# Interface substitutions in a minibinder against a DJ-1/PfpI domain protein

The starting design is an 81-residue minibinder that rests its second and third helices against a loop-rich surface of the target, a DJ-1/PfpI domain-containing protein from core chlorophytes.

Target sequence: MASAGVAPLEKTVLVPIGNGTEEMEAVIIIDVLRRAGAKVTVASVEDSPQVVCSRSVRLVADTLIGDCASNTYDLIALPGGMPGAERLRDCGELEALVRAQRDSGRLYAAICATPYVFLQAKGLLDGKVATAHPAFSDGLKDQSRAMDRVVVDGNLTTSRGPGTAFEFALSLVKQMYGEDKAKMVGGPMVMFQYFV

Starting design: GVEEQLRRIEEMIAKVDPKADPVSLEALRRAKRKLERFIEAERRGDNSQPMTPEEMVVYAQFVLSMAEHHYEFLERERRAR

The two are predicted to dock like this:
Amino acid sequence: MASAGVAPLEKTVLVPIGNGTEEMEAVIIIDVLRRAGAKVTVASVEDSPQVVCSRSVRLVADTLIGDCASNTYDLIALPGGMPGAERLRDCGELEALVRAQRDSGRLYAAICATPYVFLQAKGLLDGKVATAHPAFSDGLKDQSRAMDRVVVDGNLTTSRGPGTAFEFALSLVKQMYGEDKAKMVGGPMVMFQYFV
Amino acid sequence: GVEEQLRRIEEMIAKVDPKADPVSLEALRRAKRKLERFIEAERRGDNSQPMTPEEMVVYAQFVLSMAEHHYEFLERERRAR
């Protein structure tokens, strides 16, 4: 018999994308978080739901970022890519959402170029230790963990690039749902052994 | 080796439009300074450097790959207008 208990609240995630977004990072984040049971909203910062990613993959977002401006999310996860990170940085509505996320203690996360190009540039890394893509990690104000593949500092998670995107996403699953859920998601994905 | 990567970085710096792509230019210039310091330190026999020559080449290749790709993306985007 099915349980009569109250269903748990669904965790919500915003994944913004733009032209030049790193498609491997974006899709891995979206896919892994959906496997965990999260309600993932993919939002375009462009004037159309369709974006052309850094390597010409076309993605169609669920909505535009303007439709998300009044919402609250358990996680905002920012993919990288150039110019994708700049498109995200230059979106005022997204900047406001990320600042509110940081200030509230809810989870925010960035990978690749985005920790440097967006978060640091907008003062959203102040007081936090982070990592970034090797092309940018020398630009971080605090470089003490810049070589780490995934850095978690309070409500901020950062990572280095598409080769760390699975680790990044599974770290977020662990933070949102616990280690057992992260293992249940990661196992069927046939993760490289060092995550088993 | 490292000197070849420095030459490639200098060529890319000359190519990037600083108005269109200031972020890549900044990363390239930072990489240029870092490779120059590394080469000078090796000439002095300084064994305390944080990276090996092989790691320095890989670092330079990360910067070049990102900057070259971004340059090509911007050129394609410009032509599509």

Binder helix 2 runs from target Met82 and Phe136 towards Tyr116 and Asp138. Helix 3 crosses target His133 to Phe136 and continues to Pro83, Ser54 and Arg55. However plausible, all structures and binding effects here are computed, not measured. Each mutant is built on, and compared with, the incumbent, meaning the best design so far.

## p.Val23Ala

With p.Val23Ala in place, the target is predicted to be engaged less well than by the starting design. Valine lies against target Met82 and Phe136, whereas alanine only grazes them, probably leaving this hydrophobic patch underfilled.

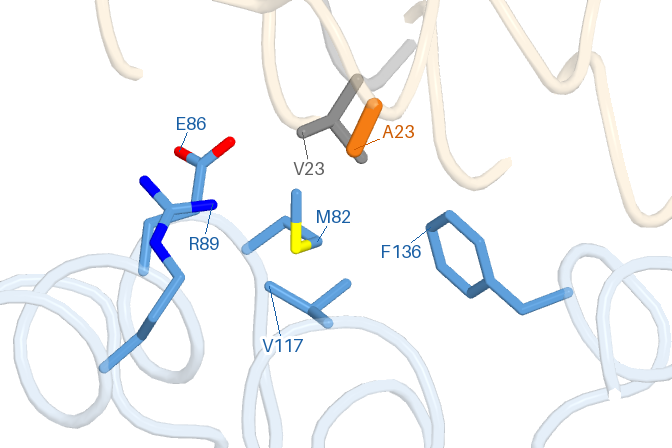
The p.Val23Ala site, with the old side chain gray, the new one orange, and target residues including Met82 and Phe136 blue. Here and below, any dashes link polar atoms that lie close in one sampled model; the description keeps to bonds found in a majority of the models.

## p.Phe73Met

For p.Phe73Met, predicted binding holds steady, and the incumbent stays. Methionine loses the ring's contact with target Gly20 but still covers Ser54 and Pro83, so a flexible hydrophobic chain appears adequate.

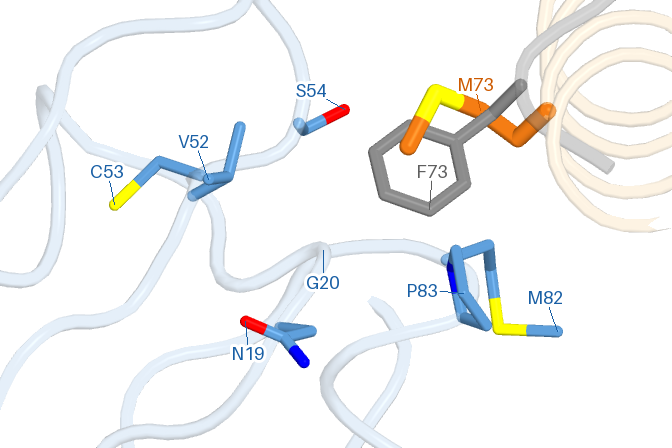
The p.Phe73Met substitution beside target Gly20, Ser54 and Pro83.

## p.Arg30Asn

After p.Arg30Asn, the binder is expected to lose affinity. Arginine hydrogen-bonds to target Tyr116 and lies along Asp138; asparagine, apparently too short, merely brushes Asp138.

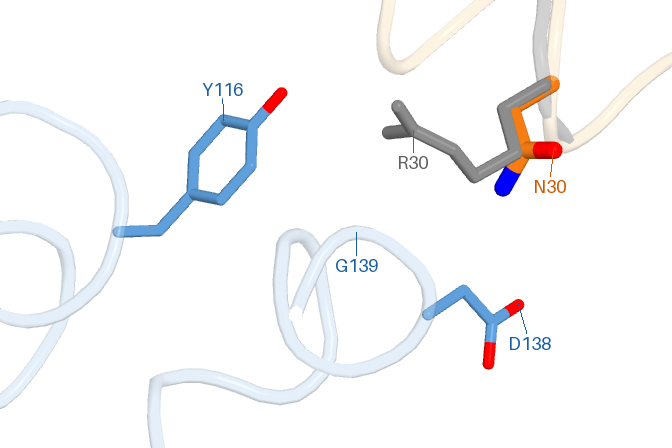
The p.Arg30Asn substitution near target Tyr116 and Asp138.

## p.Lys34His

Following p.Lys34His, modelled affinity holds, and the substitution is not retained. Lysine's salt bridge to target Asp138 becomes a hydrogen bond, while binder Arg30 forms its own salt bridge to that carboxylate, which may compensate.

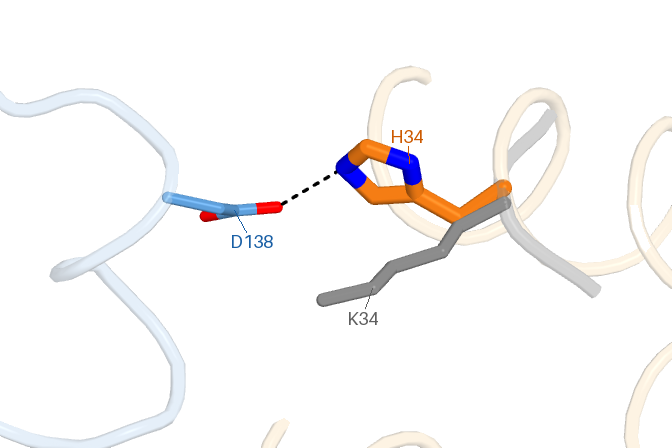
Target Asp138 alongside p.Lys34His.

## p.Arg30Ser

With p.Arg30Ser, predicted affinity falls. Serine makes no lasting contact, and binder Glu26 also loses its hydrogen bond to target Tyr116. Both short replacements suggest that arginine's reach matters.

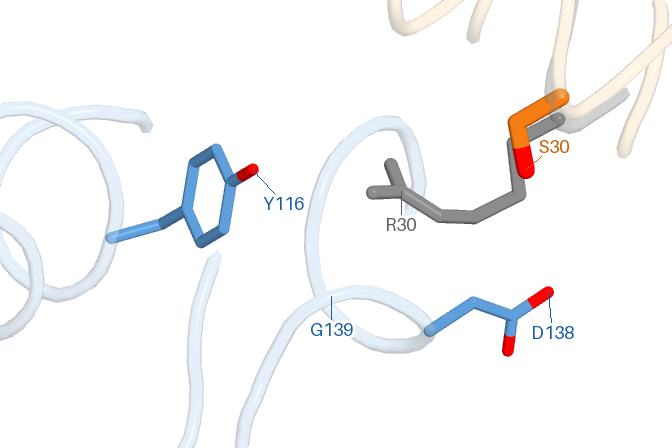
The p.Arg30Ser substitution with target Tyr116, Asp138 and Gly139.

## p.Glu26Gln

With p.Glu26Gln in place, the modelled mutant engages the target about as well as the incumbent, which remains. The amide preserves the hydrogen bond to target Tyr116, so the negative charge seems dispensable.

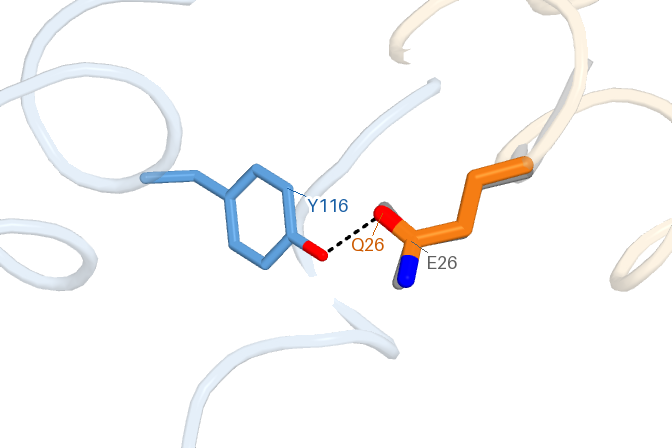
Target Tyr116 alongside p.Glu26Gln.

## p.Val63Tyr

For p.Val63Tyr, predicted binding deteriorates sharply. Tyrosine keeps valine's contact with target Ala135 and adds a hydrogen bond to Asp138. Binder His69 loses its bond to target Arg55, but that also happens without penalty in p.Lys34His. The contacts leave the drop unexplained, although the ring may be too bulky here.

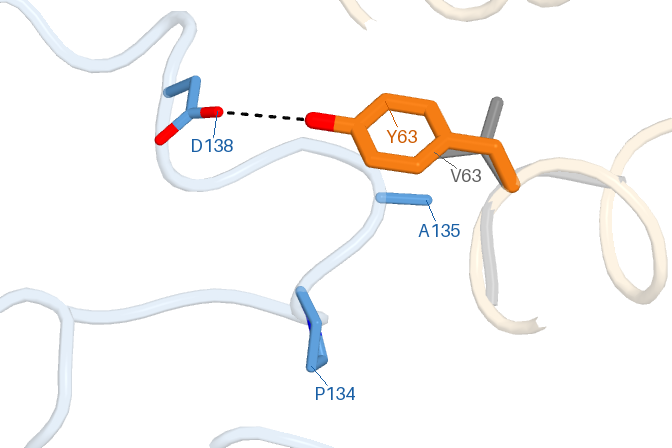
The p.Val63Tyr substitution beside target Pro134, Ala135 and Asp138.

## p.Val23Leu and p.Ser65Asp

After p.Val23Leu and p.Ser65Asp, the binder is expected to gain affinity, and this mutant becomes the incumbent. Leucine keeps contact with target Met82 and exchanges Phe136 for Glu86 and Val117. On helix 3, aspartate forms a salt bridge with target Arg55, where serine had no stable partner. Fuller packing and charge pairing could each contribute, but neither substitution is tested alone.

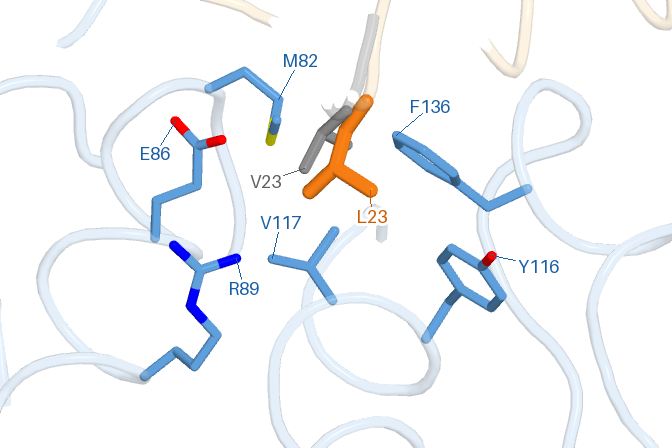
The p.Val23Leu substitution among target Met82, Glu86, Val117 and Phe136.

## p.Phe73Tyr

Following p.Phe73Tyr, computed affinity is essentially unchanged, and phenylalanine stays. Tyrosine adds a hydrogen bond to the backbone of target Gly20 but loses contact with Asn19. The bond may only repay the cost of stripping water from the hydroxyl.

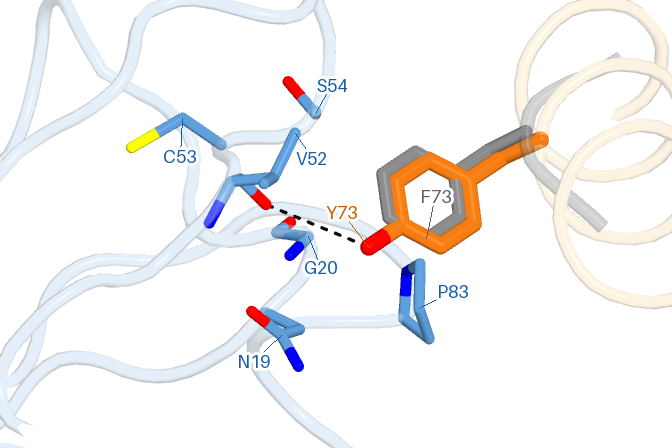
The p.Phe73Tyr substitution near target Asn19, Gly20 and Pro83.

## p.Phe73Trp

With p.Phe73Trp, predicted affinity rises, giving a new incumbent. The indole retains contact with target Asn19, Gly20, Ser54 and Pro83 and extends to Val52 and Cys53, plausibly burying more surface. Binder His69 and His70 also gain hydrogen bonds to target Ser54 and Glu86, respectively.

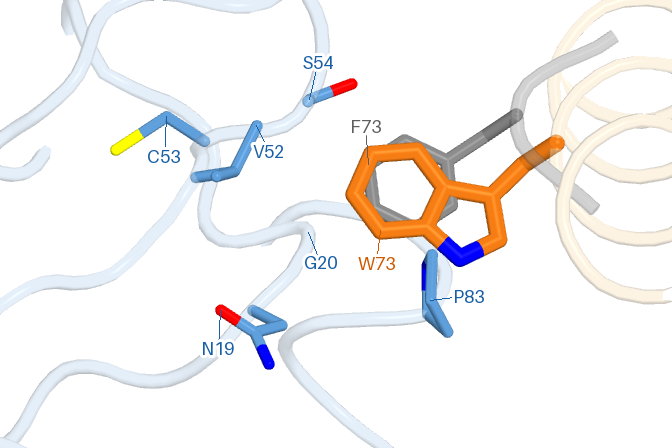
The p.Phe73Trp substitution beside target Gly20, Val52, Cys53 and Pro83.

## p.His69Arg and p.Trp73Leu

With p.His69Arg and p.Trp73Leu in place, the target is predicted to be engaged far less well than by the incumbent. Arginine keeps histidine's bond to the backbone of target Ser54 and adds one to Ser56, but brings positive charge close to Arg55. Leucine reduces the indole's broad footprint to target Ser54 alone. Repulsion and lost packing are both plausible causes, and their shares cannot be separated.

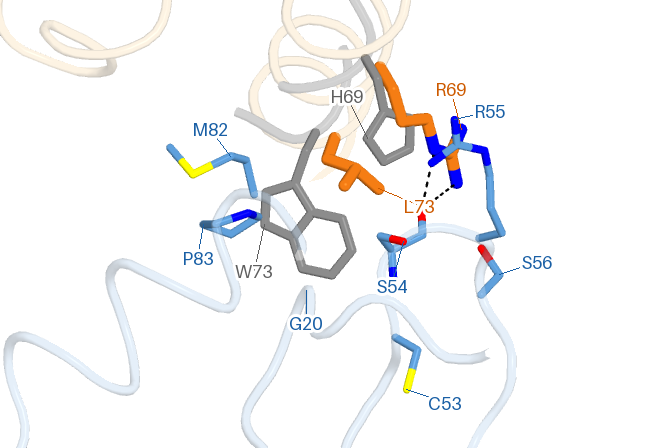
The p.His69Arg and p.Trp73Leu substitutions near target Ser54, Arg55, Ser56 and Pro83.

## p.Arg81Gln

For p.Arg81Gln, modelled binding holds steady, and the incumbent stands. Neither side chain makes persistent contact with the target from the binder's C-terminus.

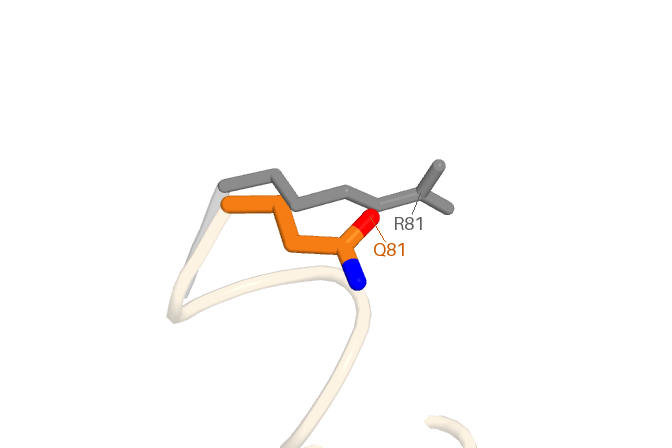
The p.Arg81Gln site, with no target residue near enough to draw.

## p.Asp65Trp

After p.Asp65Trp, the binder shows a predicted loss in affinity. Tryptophan rests against target Arg55 but cannot form aspartate's salt bridge, suggesting that an opposite charge suits this arginine better than an aromatic face does.

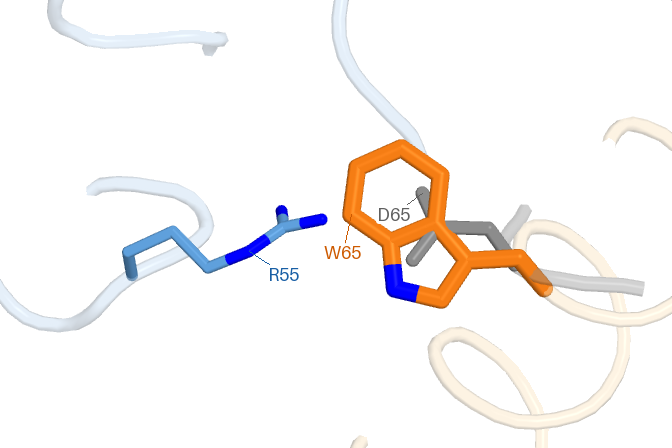
Target Arg55 alongside p.Asp65Trp.

## p.Met51Leu

Following p.Met51Leu, computed affinity holds, and methionine is kept. This binder loop position has no regular partner on the target before or after the substitution.

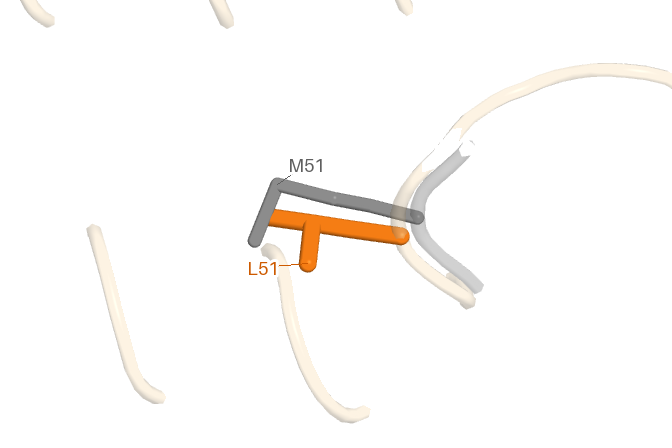
The p.Met51Leu site, with no target residue within drawing range.

## p.Leu23Tyr and p.His69Glu

With p.Leu23Tyr and p.His69Glu, predicted affinity falls steeply. Tyrosine gives up leucine's contact with target Glu86, adds Tyr116 and Phe136, and hydrogen-bonds to Arg89. Glutamate loses histidine's hydrogen bonds to target Ser54 and touches Arg55 without forming a salt bridge. Crowding around the tyrosine, the lost bonds, or both may be responsible.

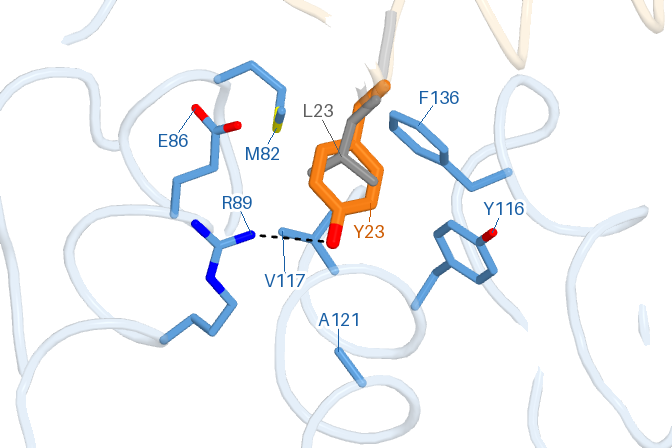
The p.Leu23Tyr substitution among target Met82, Arg89, Tyr116 and Phe136.

## p.His69Tyr

With p.His69Tyr in place, modelled engagement is weaker than the incumbent's. Tyrosine still lies against target Arg55 but forfeits the hydrogen bonds to Ser54. Made alone, this substitution suggests that the compact imidazole is valuable for how it positions its polar atoms against the loop.

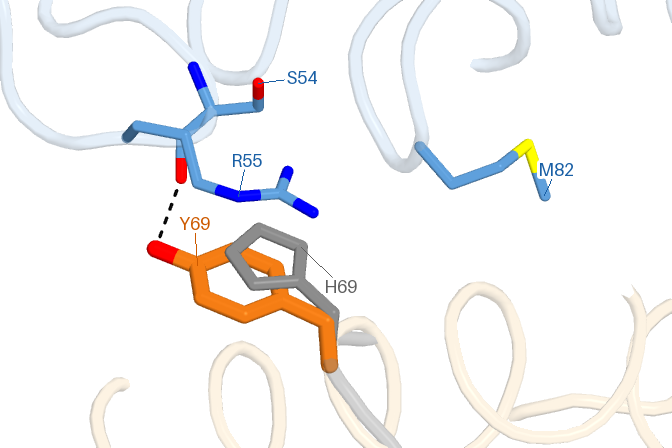
The p.His69Tyr substitution beside target Ser54, Arg55 and Met82.

## p.Phe62Gln

For p.Phe62Gln, predicted binding improves, and the substitution is carried forward. Glutamine touches target Pro134 as phenylalanine does, and binder Tyr59 now reaches that proline too. The slimmer side chain may let its neighbour settle closer, though so small a change in contacts explains the gain only in part.

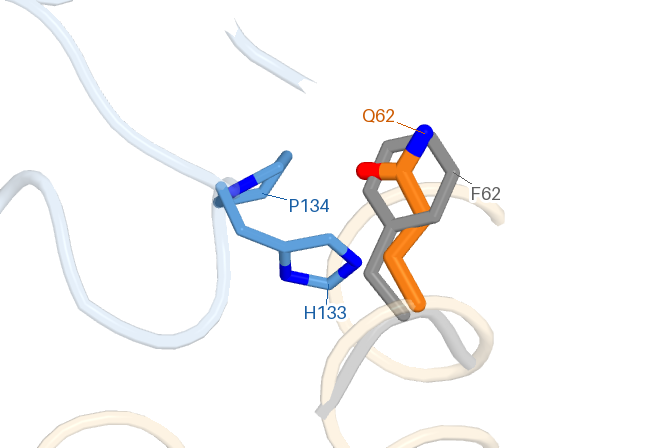
The p.Phe62Gln substitution near target His133 and Pro134.

## p.Val23Leu, p.Phe62Gln, p.Ser65Asp and p.Phe73Trp together

The best design overall carries these four substitutions. It is predicted to bind far better than the starting design, and its interface is modelled with confidence.

Final design: GVEEQLRRIEEMIAKVDPKADPLSLEALRRAKRKLERFIEAERRGDNSQPMTPEEMVVYAQQVLDMAEHHYEWLERERRAR

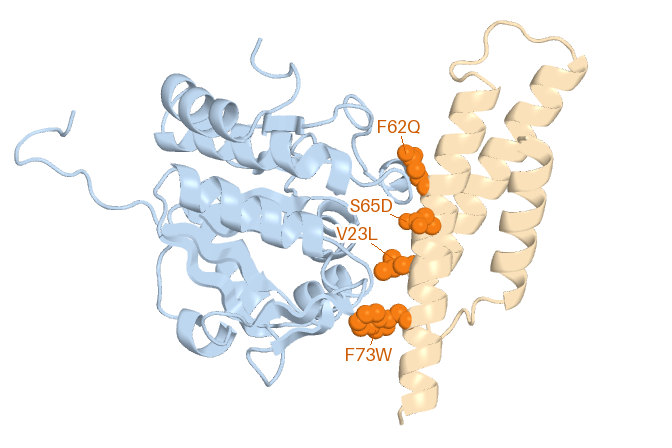
The whole final complex, with the target pale blue, the binder pale orange, and side chains that differ from the start as orange spheres.

On binder helix 3, the predictions favor a broad aromatic side chain, tryptophan, at position 73 to cover the target surface around Gly20, Ser54 and Pro83. They favor histidine at 69 to hydrogen-bond to target Ser54, and aspartate at 65 to pair with target Arg55. Opposite target Pro134 and Ala135, glutamine at 62 and valine at 63 fare better than the aromatic alternatives. Binder Met66 and His70 both contact target Met82, but are never varied.

On helix 2, the predictions favor a medium-sized aliphatic residue at position 23 against target Met82, and a long arginine at 30 beside target Asp138. Binder positions 26 and 34 tolerate polar replacements that keep hydrogen bonds to target Tyr116 and Asp138, respectively.

The predictions argue against shortening binder positions 23 or 30, placing a bulky ring at 63, removing the charge at 65, or sacrificing the hydrogen bonds at 69.